Scientist: The target is a restriction endonuclease from Gammaproteobacteria, possibly a single domain of it: MQLGSNDLTIADLKKFALFDKSVESFLNKLLCNSYDDFVKNVYKELETCIEFMEEDPSVRKNDGEDRLTTDIIHHFRAKGYHATHDEMIGGHSDIVIKHKDYMWLGEAKIHSNYKYLMQGFNQLCTRYSSGTNKNCNGGLVIYIRINDASAVIDEWKKRLDSEQLPEYSSTQCDSRQGLSFHSIHKHARSGLPYKVRHMGVVLGFDPKDKK

The starting design is a 74-residue minibinder: RERRREIRRMIREMIRMLERMLRAVARAIREIEDDDDDDDDDDEDEEILDILEEIAEFLKKLMRKYRRMLRRQQ

The two are predicted to dock like this:
Amino acid sequence: MQLGSNDLTIADLKKFALFDKSVESFLNKLLCNSYDDFVKNVYKELETCIEFMEEDPSVRKNDGEDRLTTDIIHHFRAKGYHATHDEMIGGHSDIVIKHKDYMWLGEAKIHSNYKYLMQGFNQLCTRYSSGTNKNCNGGLVIYIRINDASAVIDEWKKRLDSEQLPEYSSTQCDSRQGLSFHSIHKHARSGLPYKVRHMGVVLGFDPKDKK
Amino acid sequence: RERRREIRRMIREMIRMLERMLRAVARAIREIEDDDDDDDDDDEDEEILDILEEIAEFLKKLMRKYRRMLRRQQ
């Protein structure tokens, strides 16, 4: 479908995107024509939302897991995605994001111990996801309230690397290095690669300016 | 003082561009609706109309945003 090639409106909006990030977000969603584009857009919006959460951790000090996750859902809804919390898709997935026939599933956990993170990862990868062409990427959002969030992510990665998942590998993300990584393993249902982005959210608040 | 005047001028130019774009989108919508009697593929026309309407609503939202910004600069 060719829209806007004879009309300068899309070209004009691309110029606006240089000055207004909300225009960039709108265009990315409007022009999304593949599952790969969809997943890239989801991670761009997630990073924006995460950075927003990180701006003032003291305001969020007492927010529970559901409230933090609802902020992510509201961010995506404001951008026009079909986004839901606790939807019955393969069970009770914390985050469901849809656009066209594409789906991205996420789990969100406040880090308390690595067994809890592993439980969320296993639910995402075995209970909720199908591992098929338009549902082969998911995410684990890890809210970290203690200092040294990168150490939490490093230890989580080490534990996941040692799980002996079939055809497993892990890679750096193109952004938020030290606070995110990708894992890939053979999905048990489909036998196809399932890729998970692991995303730390830096919510530690321990000010050293004692009065 | 000089910086505020430049910002206001920029916002006015952006609003004028948005108005032109909205008129072009409205025209495109009318042309497709007037062409409704053809035996062409109505599914493609409906999909194009949905996209054009989404663009129009976004442009209206942007104009409201920039008009608010202009009022606050005065």

How does it sit on the target?

Colleague: Its two helices lie against a mostly helical, largely hydrophobic surface. On binder helix 1, M14, M17, L18 and M21 gather around target F16. On helix 2, I51, I55, F58 and L62 follow a strip formed by target M1, L3, L30, F26 and V23. Binder E54 pairs with target K29, and binder K65 and Y66 meet target D20. These structures and all effects on binding are computed, not measured, and may be mistaken.

Scientist: With that design as the template, what does E to R at position 54 do?

Colleague: E54 rests against target F26 and forms a salt bridge with K29. The substitution is predicted to destabilize the complex severely. No reliable pose emerges, but placing a positive charge beside the target's lysine probably causes repulsion.

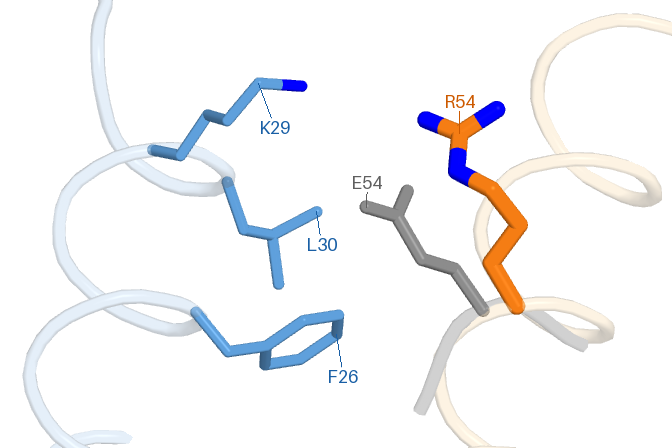
E to R at binder position 54 near target F26, K29 and L30, with the old side chain gray, the new one orange and target residues blue. These views use one predicted model apiece and draw its polar contacts as dashes; the description keeps to bonds found in a majority of the models.

Scientist: What about I to L at position 11?

Colleague: I11, on helix 1, has no persistent contact with the target. The modelled interaction gets stronger, so L11 joins the template. Leucine makes no steady contact either, but binder L59 now reaches target L13. A shift in how the binder's helices pack together may be responsible.

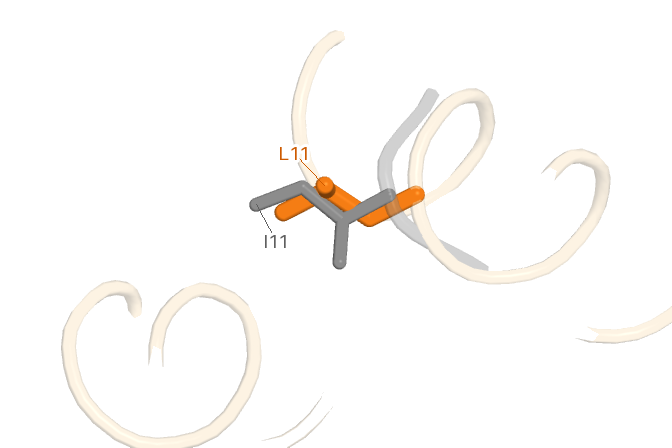
I to L at binder position 11, with no target residue near enough to draw.

Scientist: And I to S at position 48?

Colleague: I48, on helix 2, also lacks a steady partner on the target. Predicted stability is essentially unchanged, and the template keeps isoleucine. Serine finds no partner either, which may explain the tolerance.

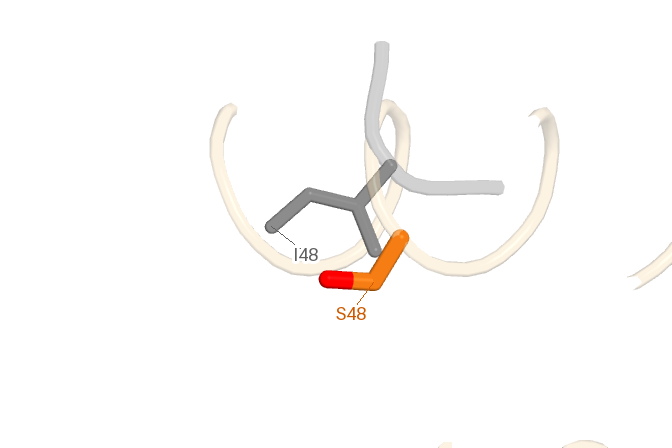
I to S at binder position 48, with no target residue near enough to draw.

Scientist: How does I to K at position 51 fare?

Colleague: I51 lies against target M1 and L3. Here the modelled interaction gets weaker, so isoleucine stays. Lysine leaves those residues and touches target L30 instead. A charged side chain is probably a poorer match for the target's hydrophobic N-terminal loop.

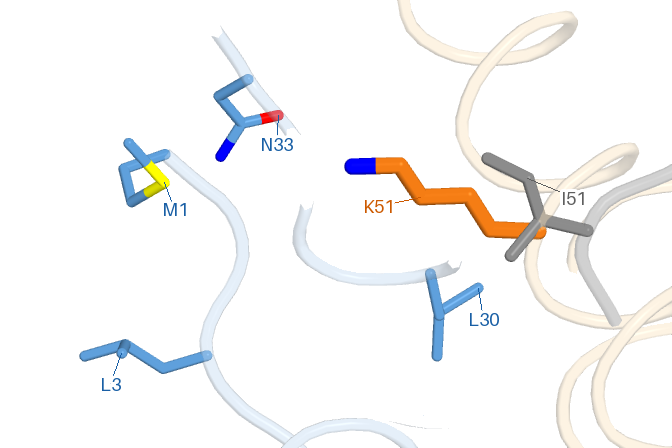
I to K at binder position 51, with target M1, L3, L30 and N33.

Scientist: What happens with K to N at position 65?

Colleague: K65 forms a salt bridge with target D20. This variant is predicted to destabilize the complex greatly and is dropped. Asparagine holds no steady contact, and the bridge from binder E54 to target K29 disappears too. Shorter and neutral, asparagine presumably lacks both the reach and the charge to engage D20.

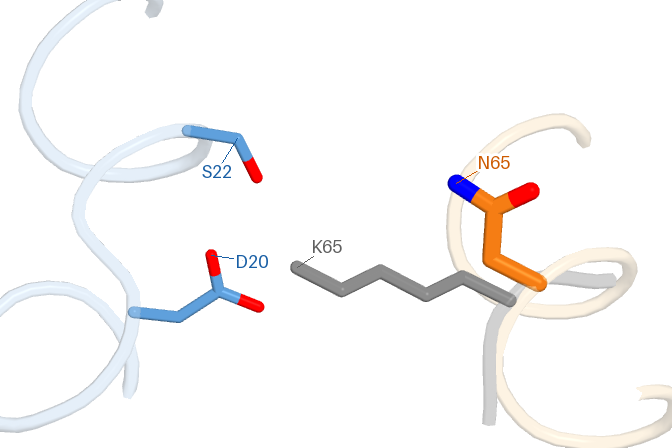
K to N at binder position 65, with target D20 and S22.

Scientist: And F to Q at position 58?

Colleague: In the template, the ring of F58 nestles among target S22, V23 and F26. The modelled interaction gets much weaker, and phenylalanine stays. The variant cannot be placed with confidence, though a polar amide seems a poor replacement for a broad nonpolar ring on this patch.

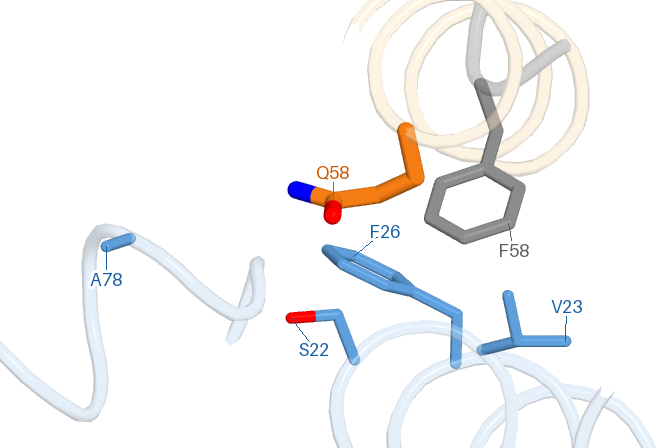
F to Q at binder position 58, with target S22, V23, F26 and A78.

Scientist: What does M to F at position 14 do?

Colleague: M14 touches target F16. The substitution is predicted to destabilize the complex and is not kept. The new ring still meets F16, and binder V25 and I48 gain contacts with target T9 and L3, respectively, but binder L59 loses target L13. The rigid ring may shift the binder where flexible methionine adapts, so added contacts need not mean a better fit.

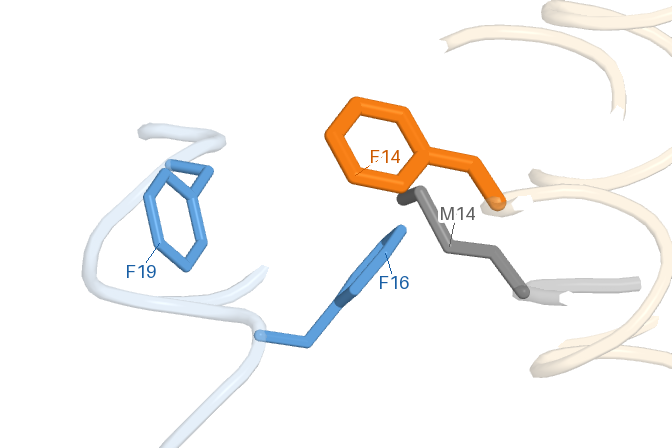
M to F at binder position 14, with target F16 and F19.

Scientist: What about L to I at position 18 together with E to Q at position 54?

Colleague: L18 sits against target F16, while E54 touches target F26 and pairs with K29. With both substitutions the modelled interaction gets stronger, and both enter the template. I18 stays on F16, while Q54 trades the old contacts for target L30. Binder L62 also gains target F16, and binder K65 gains a hydrogen bond to target S22.

Neither substitution can take the credit alone. Still, the salt bridge at position 54 looks dispensable here, suggesting that arginine's trouble comes more from its charge or bulk than from the lost pairing.

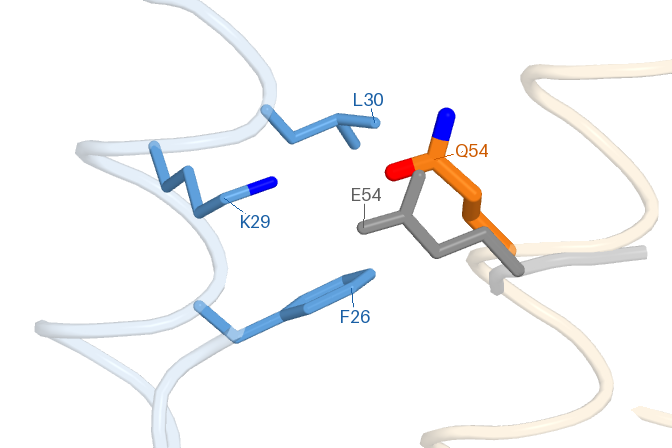
E to Q at binder position 54, with target F26, K29 and L30.

Scientist: On that template, how does L to Q at position 62 fare?

Colleague: L62 now spans target F16 and V23. The substitution is predicted to destabilize the complex sharply, so leucine remains. There is no dependable pose to inspect, but burying an amide between nonpolar side chains would cost it hydrogen bonds to water with little in return.

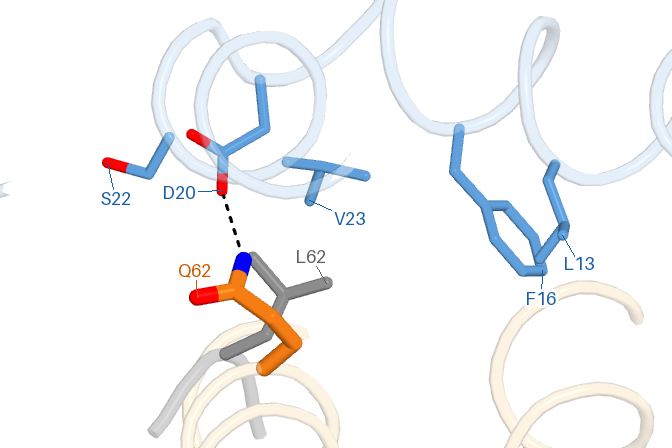
L to Q at binder position 62, with target L13, F16, D20, S22 and V23.

Scientist: And I to K at position 51, in this newer background?

Colleague: I51 still contacts target M1 and L3. Again the modelled interaction gets weaker, and the template is unchanged. Lysine moves to target L30, and this time binder E47 also loses target M1. The same result in both backgrounds supports a preference for a hydrophobic residue here.

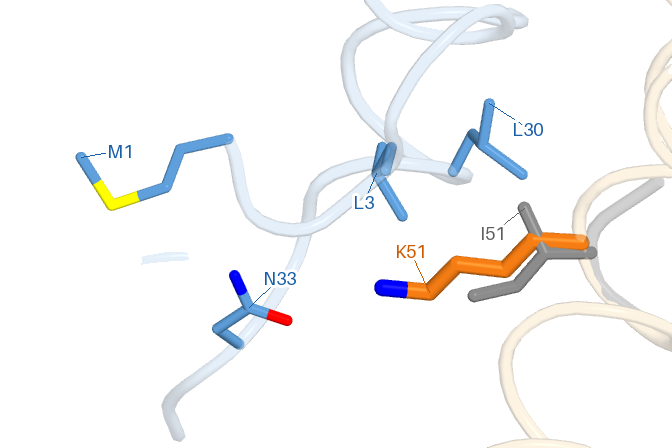
I to K at binder position 51, shown with target M1, L3, L30 and N33.

Scientist: What comes of I to D at position 55?

Colleague: I55 presses against target F26 and L30. The modelled interaction gets far weaker, and the variant is set aside. Its pose is uncertain. Aspartate probably removes nonpolar packing while putting a charge where it would be costly to bury.

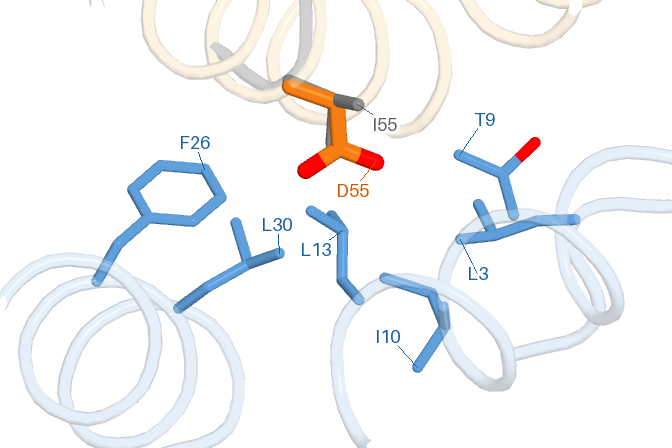
I to D at binder position 55, laid onto the earlier design's pose, with target L3, T9, I10, L13, F26 and L30.

Scientist: How about L to F at position 52?

Colleague: L52 lies against target N6. Phenylalanine is predicted to destabilize the complex, so leucine stays. The ring keeps the N6 contact, but binder E47 loses target M1, and binder I51 loses target M1 and L3. The extra bulk may push this part of the helix and the target's loop apart.

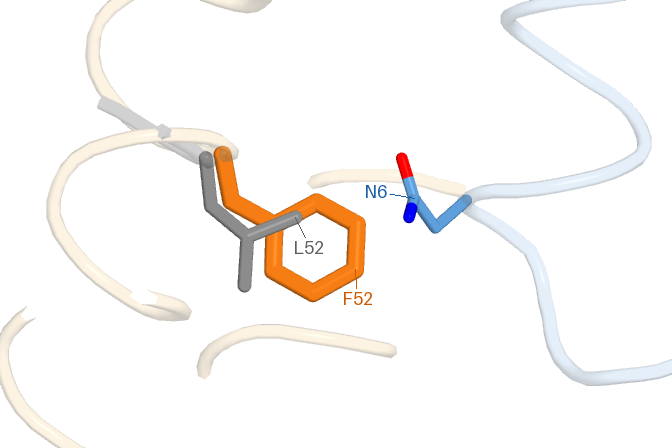
L to F at binder position 52, with target N6.

Scientist: And Y to I at position 66?

Colleague: Y66 leans on target F16 and hydrogen-bonds to target D20. With isoleucine the modelled interaction gets much weaker, and the template keeps tyrosine. No trustworthy pose results. Hydrophobicity alone seems insufficient, since isoleucine offers neither the aromatic ring nor the hydroxyl.

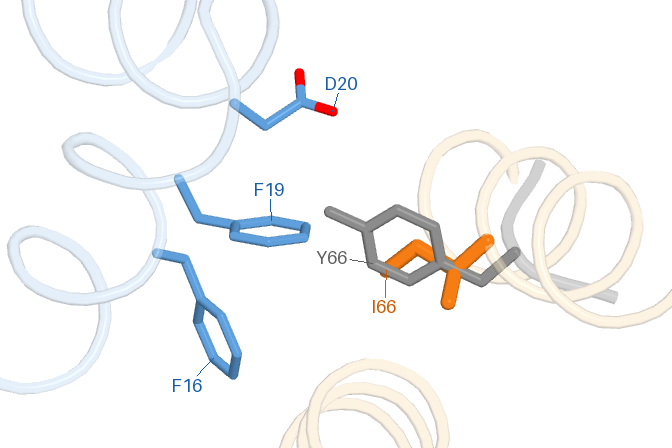
Y to I at binder position 66, with target F16, F19 and D20.

Scientist: What about V to L at position 25 together with F to Y at position 58?

Colleague: V25 only grazes target N6, while F58 contacts target S22, V23 and F26. The pair is predicted to destabilize the complex greatly, and neither is kept. L25 still just brushes N6. Y58 retains F26 and hydrogen-bonds to the backbone of S22, but loses V23. Accommodating the hydroxyl may displace the ring, though the effects of the two substitutions cannot be separated.

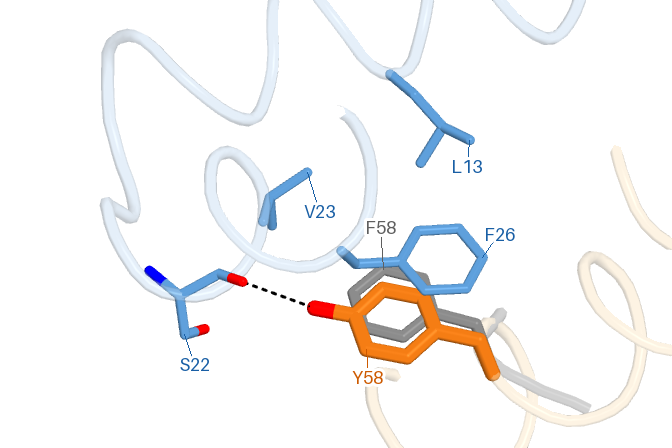
F to Y at binder position 58, with target L13, S22, V23 and F26.

Scientist: What does A to G at position 28 do?

Colleague: A28 makes only glancing contact with target N6. The substitution is predicted to stabilize the complex, and G28 enters the template. Glycine's contact with N6 is just as faint, so the contacts do not explain the gain. Glycine usually costs helix stability, but removing the methyl group might let helix 1 settle closer.

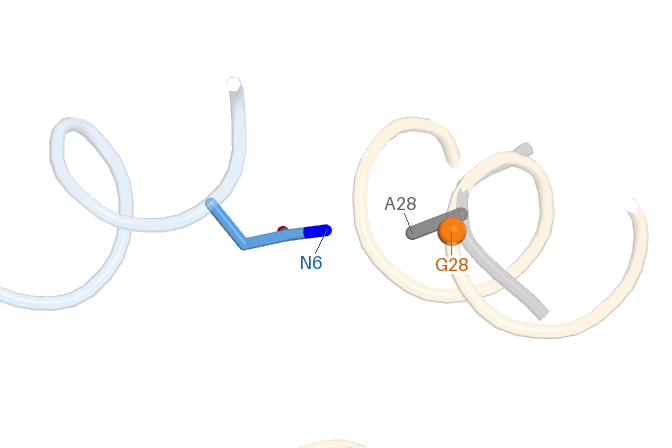
A to G at binder position 28, with target N6.

Scientist: Which design comes out best overall?

Colleague: The one carrying I to L at position 11, L to I at position 18, A to G at position 28 and E to Q at position 54: RERRREIRRMLREMIRMIERMLRAVARGIREIEDDDDDDDDDDEDEEILDILEQIAEFLKKLMRKYRRMLRRQQ

Its modelled interaction is far stronger than the starting design's, and its interface is predicted with confidence. That interface includes backbone hydrogen bonds from binder A24 and V25 to target N6, and binder I48 now touches target L3.

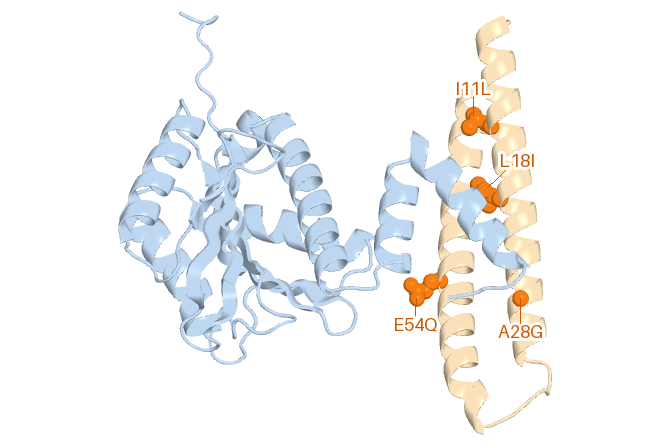
The whole final complex, with the target pale blue, the binder pale orange and side chains that differ from the start as orange spheres.

Scientist: So what does this target want from a binder?

Colleague: The predictions favor a continuous hydrophobic face with a polar anchor at one end. Binder I55, F58 and L62 form its core, covering target F16, V23, F26 and L30, while an aliphatic residue at position 51 holds target M1 and L3. On helix 1, methionines at 14, 17 and 21 and isoleucine at 18 surround target F16. The anchor is target D20, met by a long positive side chain at binder position 65 and a tyrosine at 66. Neutral glutamine suits position 54, at least alongside I18, and leucine at 11 and glycine at 28 appear to help indirectly.

The predictions disfavor polar or charged replacements along the hydrophobic face, arginine at 54 beside target K29, phenylalanine at 14 or 52, and the loss of either partner of target D20.